# Designing a minibinder against a bacterial GDP-mannose pyrophosphatase

The binder covers a patch of bacterial GDP-mannose pyrophosphatase where aromatic side chains on beta strands meet a helix, with charged residues around the rim. The binder has 84 residues and presents mainly its second helix, the following loop and the start of its fourth helix. All structures here are modeled, so every effect on binding is a prediction rather than a measurement.

Target sequence: MPNQRTLLYRGRIIDLGLELASLPNGQQISLEIVRHPGGAVIAAVDDKQQICLLHQYRHAAGGFIWEVPAGKLDPGESPFATAQRELAEEAGLRASHWTELGAIYSTPGFCDEILHLYLAQNLTATSRDPQPEEYLESYWFPLAKTLEWAHRGRIKDAKTLVILFRAAAALD

Starting binder: SSDEIKAVLKKMLEKLKEMLKKGEGDKEELDDLMELLIMIIDVIEANDPDFDIAGVAGSKLFQDILKVLGDSNFKDQLQDAISQ

Structure prediction before any mutation:
Amino acid sequence: MPNQRTLLYRGRIIDLGLELASLPNGQQISLEIVRHPGGAVIAAVDDKQQICLLHQYRHAAGGFIWEVPAGKLDPGESPFATAQRELAEEAGLRASHWTELGAIYSTPGFCDEILHLYLAQNLTATSRDPQPEEYLESYWFPLAKTLEWAHRGRIKDAKTLVILFRAAAALD
Amino acid sequence: SSDEIKAVLKKMLEKLKEMLKKGEGDKEELDDLMELLIMIIDVIEANDPDFDIAGVAGSKLFQDILKVLGDSNFKDQLQDAISQ
């Protein structure tokens, strides 16, 4: 039988619903599932091995956290087009060399968000144009230091942790 | 010089710590600003020749640190330290 969904809340970005799911053993269960459009995540690394980090306000986190540039897919937009757009909007950067770093689920226990990870190199400056609801500033740090901070628990954003290590491996 | 820059930044950090202990200002803002300053000091202690100290000193978040510390000469001290 197809899965059934009862919509509980339709938000501007996410939907929350109850979903009747069939497990591989045939058992039916009811799950609280958030549907999300997905996103792109960008490690922008310059020719001096500095990386762009954002000091971004996150209400759900209770304050500012450190993240790489990222944003949700617009309808009909590919993950790569999203990555280019979000890098320009949040960091004011364009890149001429792009490497795919794969994809991850952010929290598949209850949300279907898929994050597409990119390494961006050969950077040039452009105008920043963050969305009105975004409160963030960009900073440049040595990639090696950000890895140390990641290992020591100073970086708390999961997608940022993953892309820092994948970008470092790709640049090695 | 790198040593002079570290000295100024560590003084700024100590002032923020004093404000936090006295309950002055917004605790969450002070914690965020102290974290940035600790991260910058950490980078400078590593003596990375490619780290753009002048760019960081001009950032909005660093200017917020200077604003919270009030009308002090830290900005001038830091600019002098960077120029040497």

Design 1. For Met39Gln + Phe51Leu, predicted binding is much lower than for the starting binder. Met39, in the second helix, originally lies against the target's Trp66, Phe141, Trp149 and Arg154, while the binder's loop residue Phe51 rests on target Phe141 and Pro142. The variant has no reliable placement. A polar amide among aromatic rings and a smaller loop residue could each be responsible.

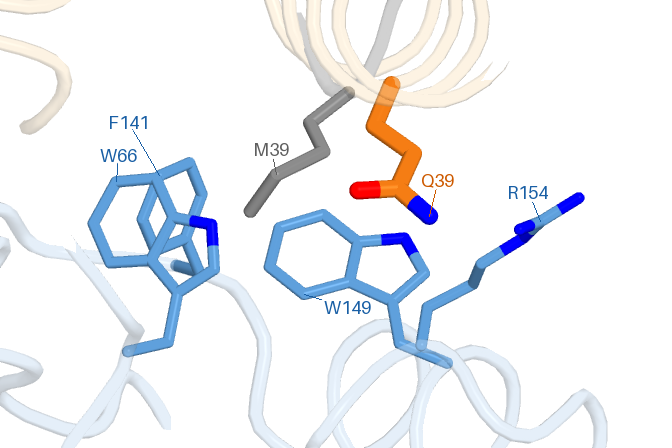
Met39Gln is shown with target Trp66, Phe141, Trp149 and Arg154, with the old side chain gray, the new one orange and the target's residues blue. The close-ups each come from a single predicted structure, whose polar contacts are dashed; a bond that most other predictions lack is treated as absent in the text.

Design 2. Probably, Asp42Gln + Ala46Pro leaves the binder binding much less tightly. In the starting binder, Asp42 forms a salt bridge with target Lys145 and a hydrogen bond with Trp149, while Ala46 only grazes Lys145. Glutamine removes the charge and proline tends to disrupt helices, so either may explain why no dependable complex emerges.

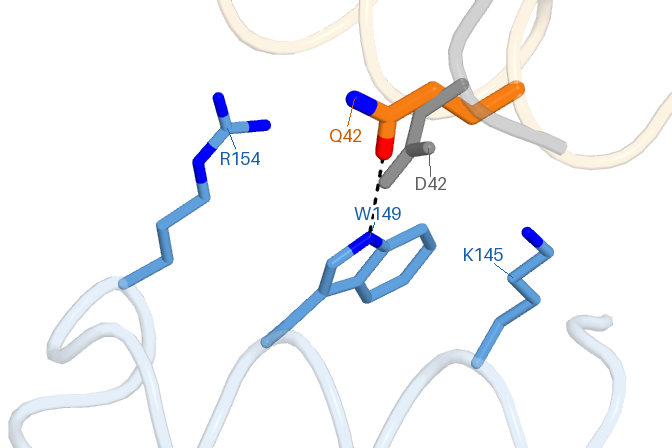
Asp42Gln is shown with target Lys145, Trp149 and Arg154.

Design 3. The likely effect of Val43Gln + Lys60Asn is that binding gets much weaker. Val43, in the second helix, fits against the target's Pro142, Lys145 and Trp149, and Lys60, in the fourth, leans on target Glu137. The variant's position is uncertain. Glutamine plausibly suits the nonpolar site poorly, but its effect cannot be separated from the loss of the lysine.

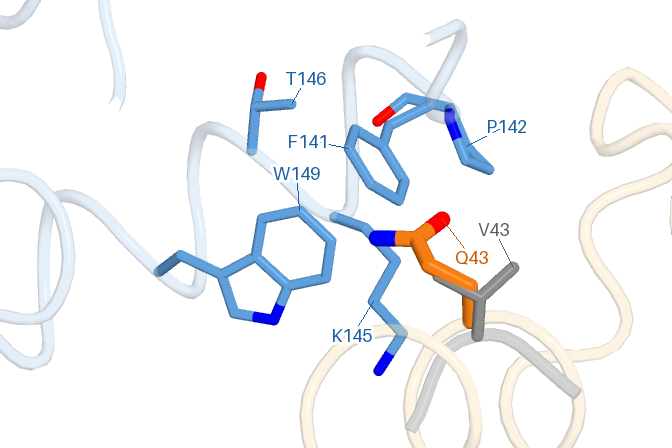
Val43Gln, laid onto the earlier design's pose, is shown with target Phe141, Pro142, Lys145, Thr146 and Trp149.

Design 4. Glu35Arg, applied to the starting binder, is predicted to yield a far looser binder. Glu35, in the second helix, hydrogen-bonds to target Trp66 and pairs with Arg154. Arginine would put a positive charge beside another, which may be why the variant finds no convincing binding position.

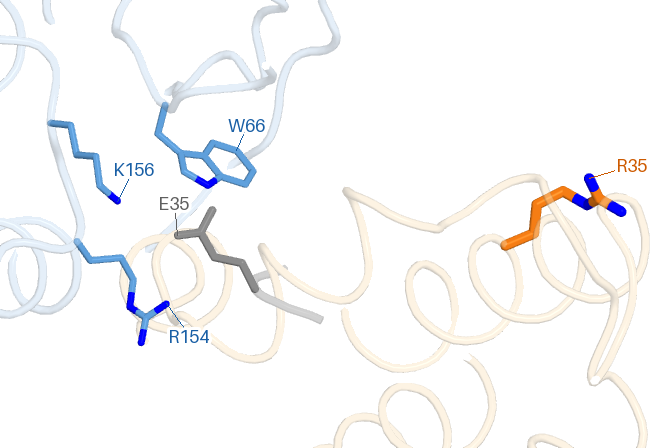
Glu35Arg, laid onto the earlier design's pose, is shown with target Trp66, Arg154 and Lys156.

Design 5. From the models, it seems that the Lys60Tyr variant binds far less strongly than the starting binder. A flexible, positive side chain beside the target's acidic Glu137 becomes a bulky, neutral ring, and the complex can no longer be placed reliably. Lost charge attraction would fit both this result and design 3, although the modeled lysine makes no salt bridge.

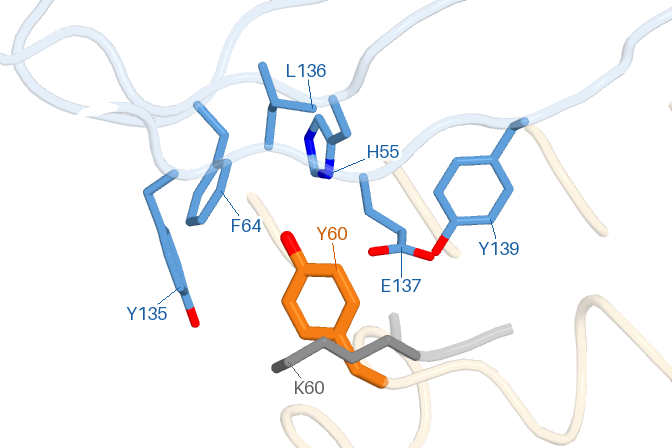
Lys60Tyr is shown with target His55, Phe64, Tyr135, Leu136, Glu137 and Tyr139.

Design 6. Next to the starting binder, the Glu35Arg + Phe51Leu variant is expected to bind much worse. It gives up the acid facing target Arg154 and the ring on target Phe141 and Pro142, and has no trustworthy placement. Glu35Arg does this alone, so we learn little about Phe51Leu.

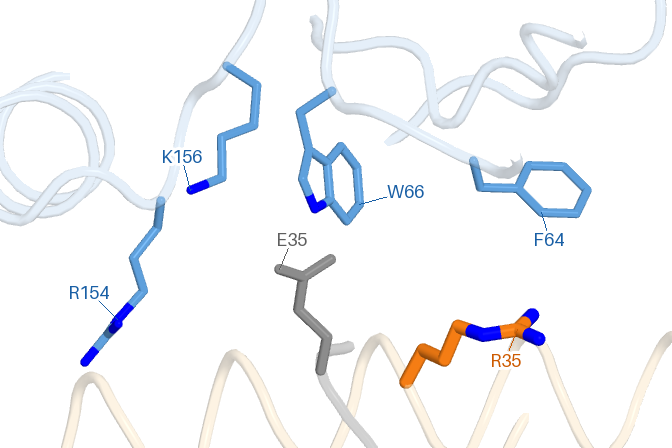
Glu35Arg is shown with target Phe64, Trp66, Arg154 and Lys156.

Design 7. For Ile38Glu, predicted binding is much higher. Isoleucine, in the second helix, only brushes target Arg154, whereas glutamate forms a salt bridge with it. The binder's Glu35 now also lies against that arginine, although its Phe51 loses touch with target Pro142. Flanking the positive charge with acids probably explains the gain. This becomes the best design so far, and Glu38 is carried forward.

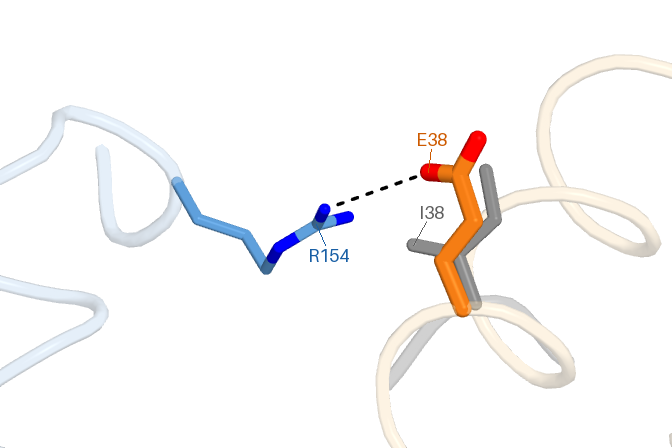
Ile38Glu is shown with target Arg154.

Design 8. Probably, Glu35Gly leaves the binder binding much less tightly than design 7. The side-chain contacts with target Trp66 and Arg154 vanish, leaving a backbone hydrogen bond to Arg154. A new salt bridge from the binder's Asp42 to target Arg152 does not compensate. Since glycine introduces no repulsion, the glutamate itself appears to matter, though glycine may also loosen the helix.

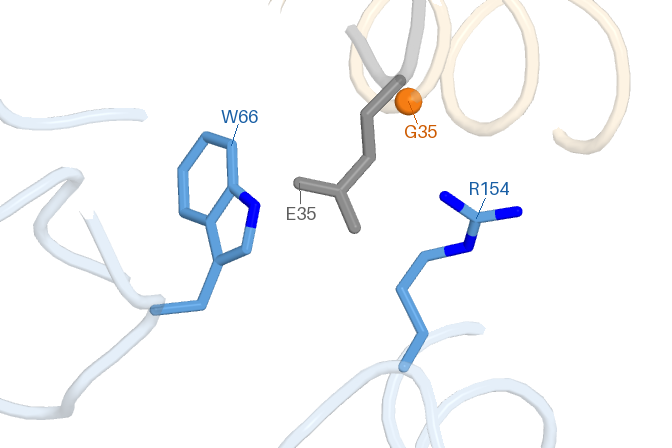
Glu35Gly is shown with target Trp66 and Arg154.

Design 9. The likely effect of Asp50Glu + Phe51Tyr is that binding gets weaker than in design 7. In the binder's loop, the longer acid adds a salt bridge to target Lys48. Tyrosine trades contact with target Phe141 for contact with Pro142 and a hydrogen bond to the Trp140 backbone, while the binder's Asp48 leaves Pro142. The new polar bonds may not repay the lost packing.

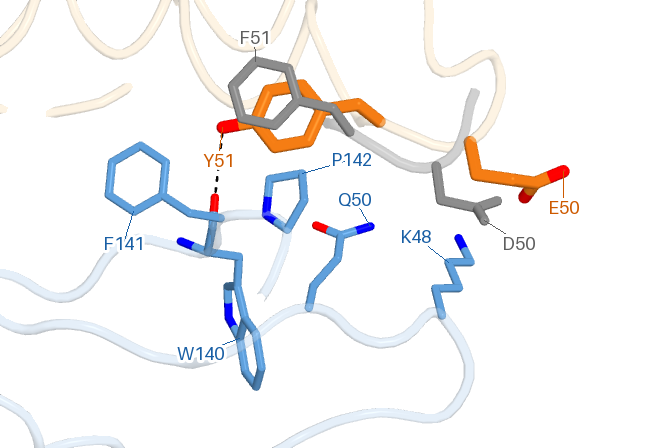
Asp50Glu and Phe51Tyr are shown with target Lys48, Gln50, Trp140, Phe141 and Pro142.

Design 10. Glu28Tyr, applied to design 7, yields a binder of about equal predicted strength. Glu28, in the second helix, scarcely reaches target Gly62, and tyrosine makes no lasting contact. The position seems too peripheral to matter, and the substitution is not kept.

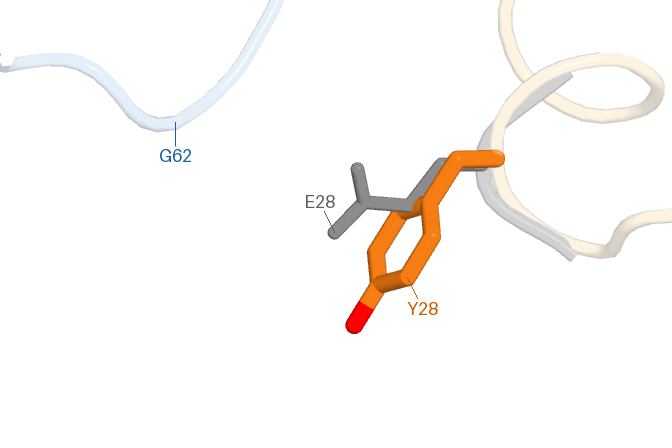
Glu28Tyr is shown with target Gly62.

Design 11. It seems that the Glu35Arg variant of design 7 binds far less strongly than its parent in the models. The acid that engages target Trp66 and Arg154 is again reversed in charge, and no reliable complex forms. The binder's Glu38 apparently cannot make up for it.

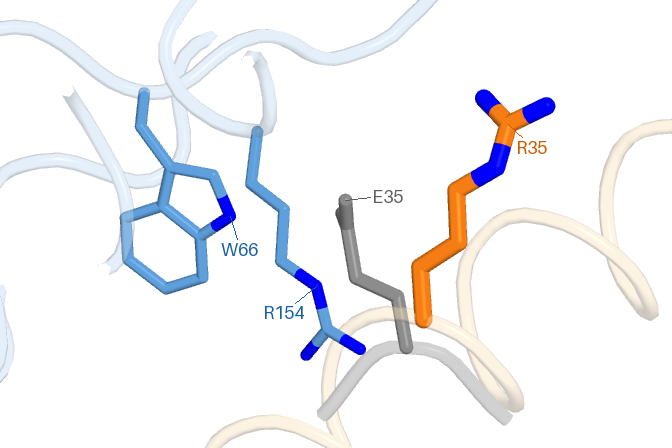
Glu35Arg is shown with target Trp66 and Arg154.

Design 12. Next to design 7, the Asp50Gln + Phe51Leu variant is predicted to bind much worse. Glutamine keeps contact with target Lys48 and reaches target Gln50, but leucine loses Phe141 and finds no stable partner. The binder's Ser59 and Leu61 also slip from target Tyr139 and His55, respectively, although its Asp42 gains a salt bridge to Arg152. Losing the ring is a plausible cause, but it is not tested alone.

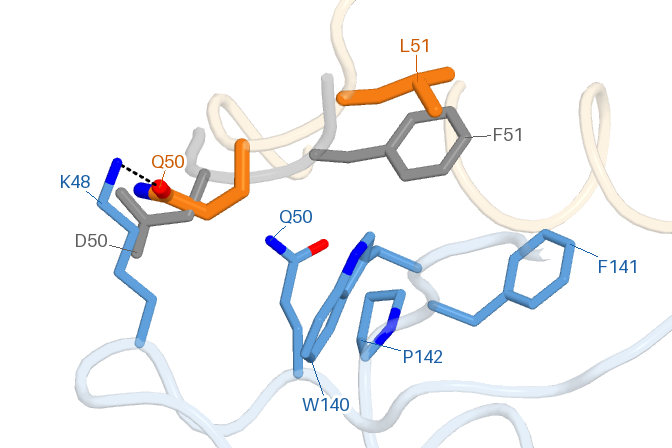
Asp50Gln and Phe51Leu are shown with target Lys48, Gln50, Trp140, Phe141 and Pro142.

Design 13. For Ile44Leu + Asp50Trp, predicted binding is higher than for design 7. Position 44, in the second helix, makes no persistent target contact before or after. Tryptophan lies against target Lys48, as aspartate did, and also reaches target Gln50. The binder's Asp42 pairs with target Arg152, but it does so in weaker designs too. Neither substitution can be credited alone, and both are carried into the new best design so far.

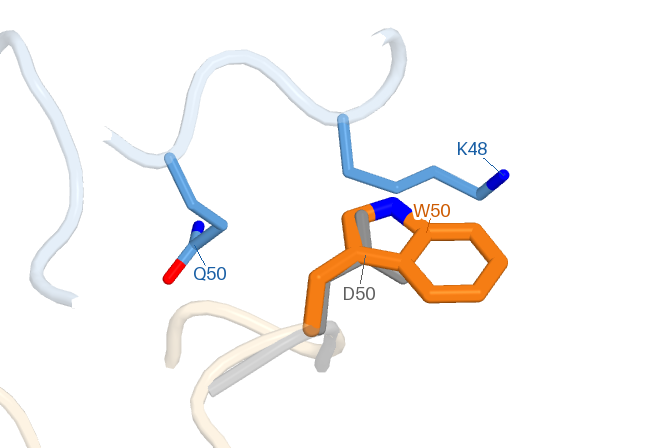
Asp50Trp is shown with target Lys48 and Gln50.

Design 14. Probably, Gln77Arg leaves the binder binding just as tightly as design 13. Neither side chain at this fifth-helix position stays in contact with the target, so the added charge presumably has no partner. The substitution is dropped.

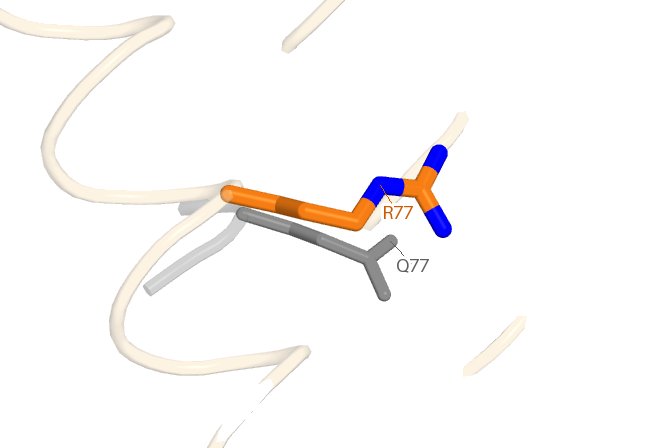
Gln77Arg is shown, with no target residue close enough to be drawn.

Design 15. The likely effect of Asp32Phe is that binding gets much weaker than in design 13. Asp32, in the second helix, sits against target Phe64. An aromatic partner might look suitable there, yet the variant has no dependable placement. The ring may be too large for the space.

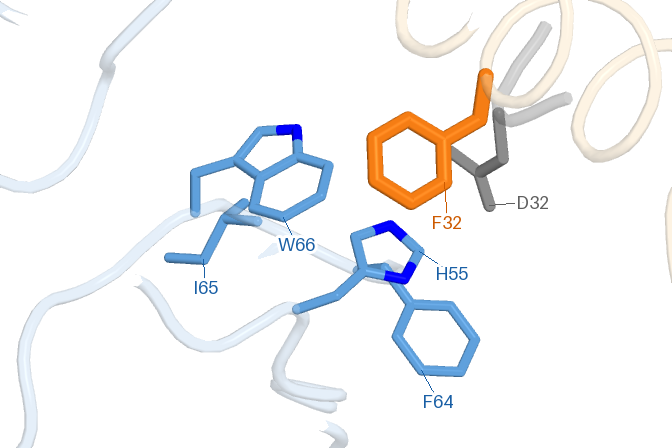
Asp32Phe, laid onto the earlier design's pose, is shown with target His55, Phe64, Ile65 and Trp66.

Design 16. Glu38Asn + Leu61Ser, applied to design 13, is expected to yield a looser binder. Asparagine gives up the salt bridge and hardly reaches target Arg154, against which the binder's Glu35 also stops packing. In the fourth helix, serine replaces leucine's packing on target His55 with hydrogen bonds to His55, Glu137 and Tyr139, keeping a backbone bond to Glu137. Design 7 suggests that the lost charge is costly, so the serine's own effect remains unknown.

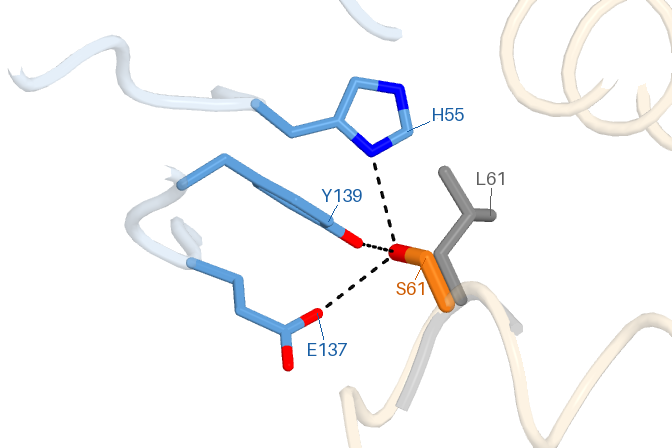
Leu61Ser is shown with target His55, Glu137 and Tyr139.

Design 17. In the models, the Ala46Ser + Trp50Asn variant seems to bind more strongly than design 13. Serine, like alanine, only skims target Lys145. Asparagine stays against target Lys48 but gives up tryptophan's contact with target Gln50. These contacts do not explain the gain. Both substitutions are kept, making this the best design so far.

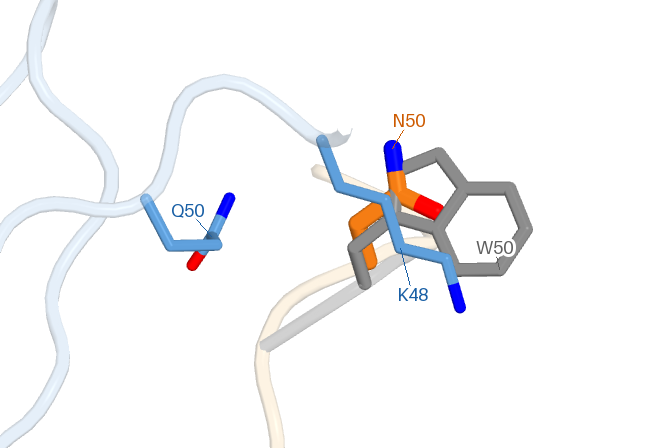
Trp50Asn is shown with target Lys48 and Gln50.

Design 18. Next to design 17, the Asp71Gly + Gln77Arg variant is predicted to bind about equally well. Neither the loop position 71 nor the helical position 77 holds a contact with the target, before or after. The binder's Glu35 stops packing against target Arg154, with no apparent cost. Neither substitution is retained.

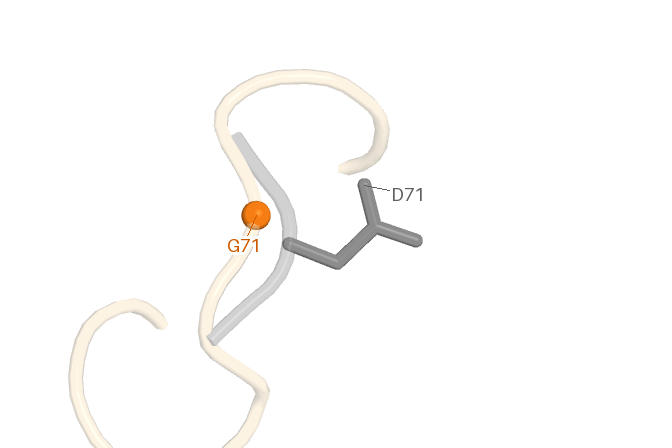
Asp71Gly is shown, with no target residue close enough to be drawn.

The best design overall is design 17, which differs from the start by Ile38Glu + Ile44Leu + Ala46Ser + Asp50Asn. Its interface is modeled with confidence, and it is predicted to bind far better than the starting binder.

Final binder: SSDEIKAVLKKMLEKLKEMLKKGEGDKEELDDLMELLEMIIDVLESNDPNFDIAGVAGSKLFQDILKVLGDSNFKDQLQDAISQ

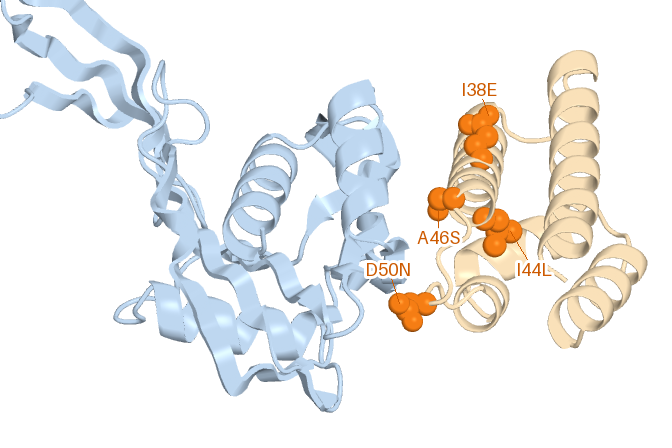
The final complex is shown with the target pale blue, the binder pale orange and the side chains that differ from the start as orange spheres.

For this target, the predictions most clearly favor glutamates at binder positions 35 and 38, both paired with target Arg154. They also favor keeping Asp32 against target Phe64 and Lys at binder position 60. Paired substitutions give less direct support for nonpolar Met39 and Val43 on the target's patch of Trp66, Phe141, Pro142 and Trp149, for Asp42 near target Lys145, Trp149 and Arg152, and for Phe51 on target Phe141. The binder's Leu36, Ser59 and Leu61 complete the interface around target Tyr139. Binder position 50 accepts side chains as different as Trp and Asn, while the changes tried at 28, 71 and 77 make little difference.

The predictions argue against arginine or glycine at binder position 35 and against the aromatic rings tried at 32 and 60. They also suggest caution with polar residues at 39 and 43, proline within the second helix, and trading established packing or salt bridges for extra hydrogen bonds.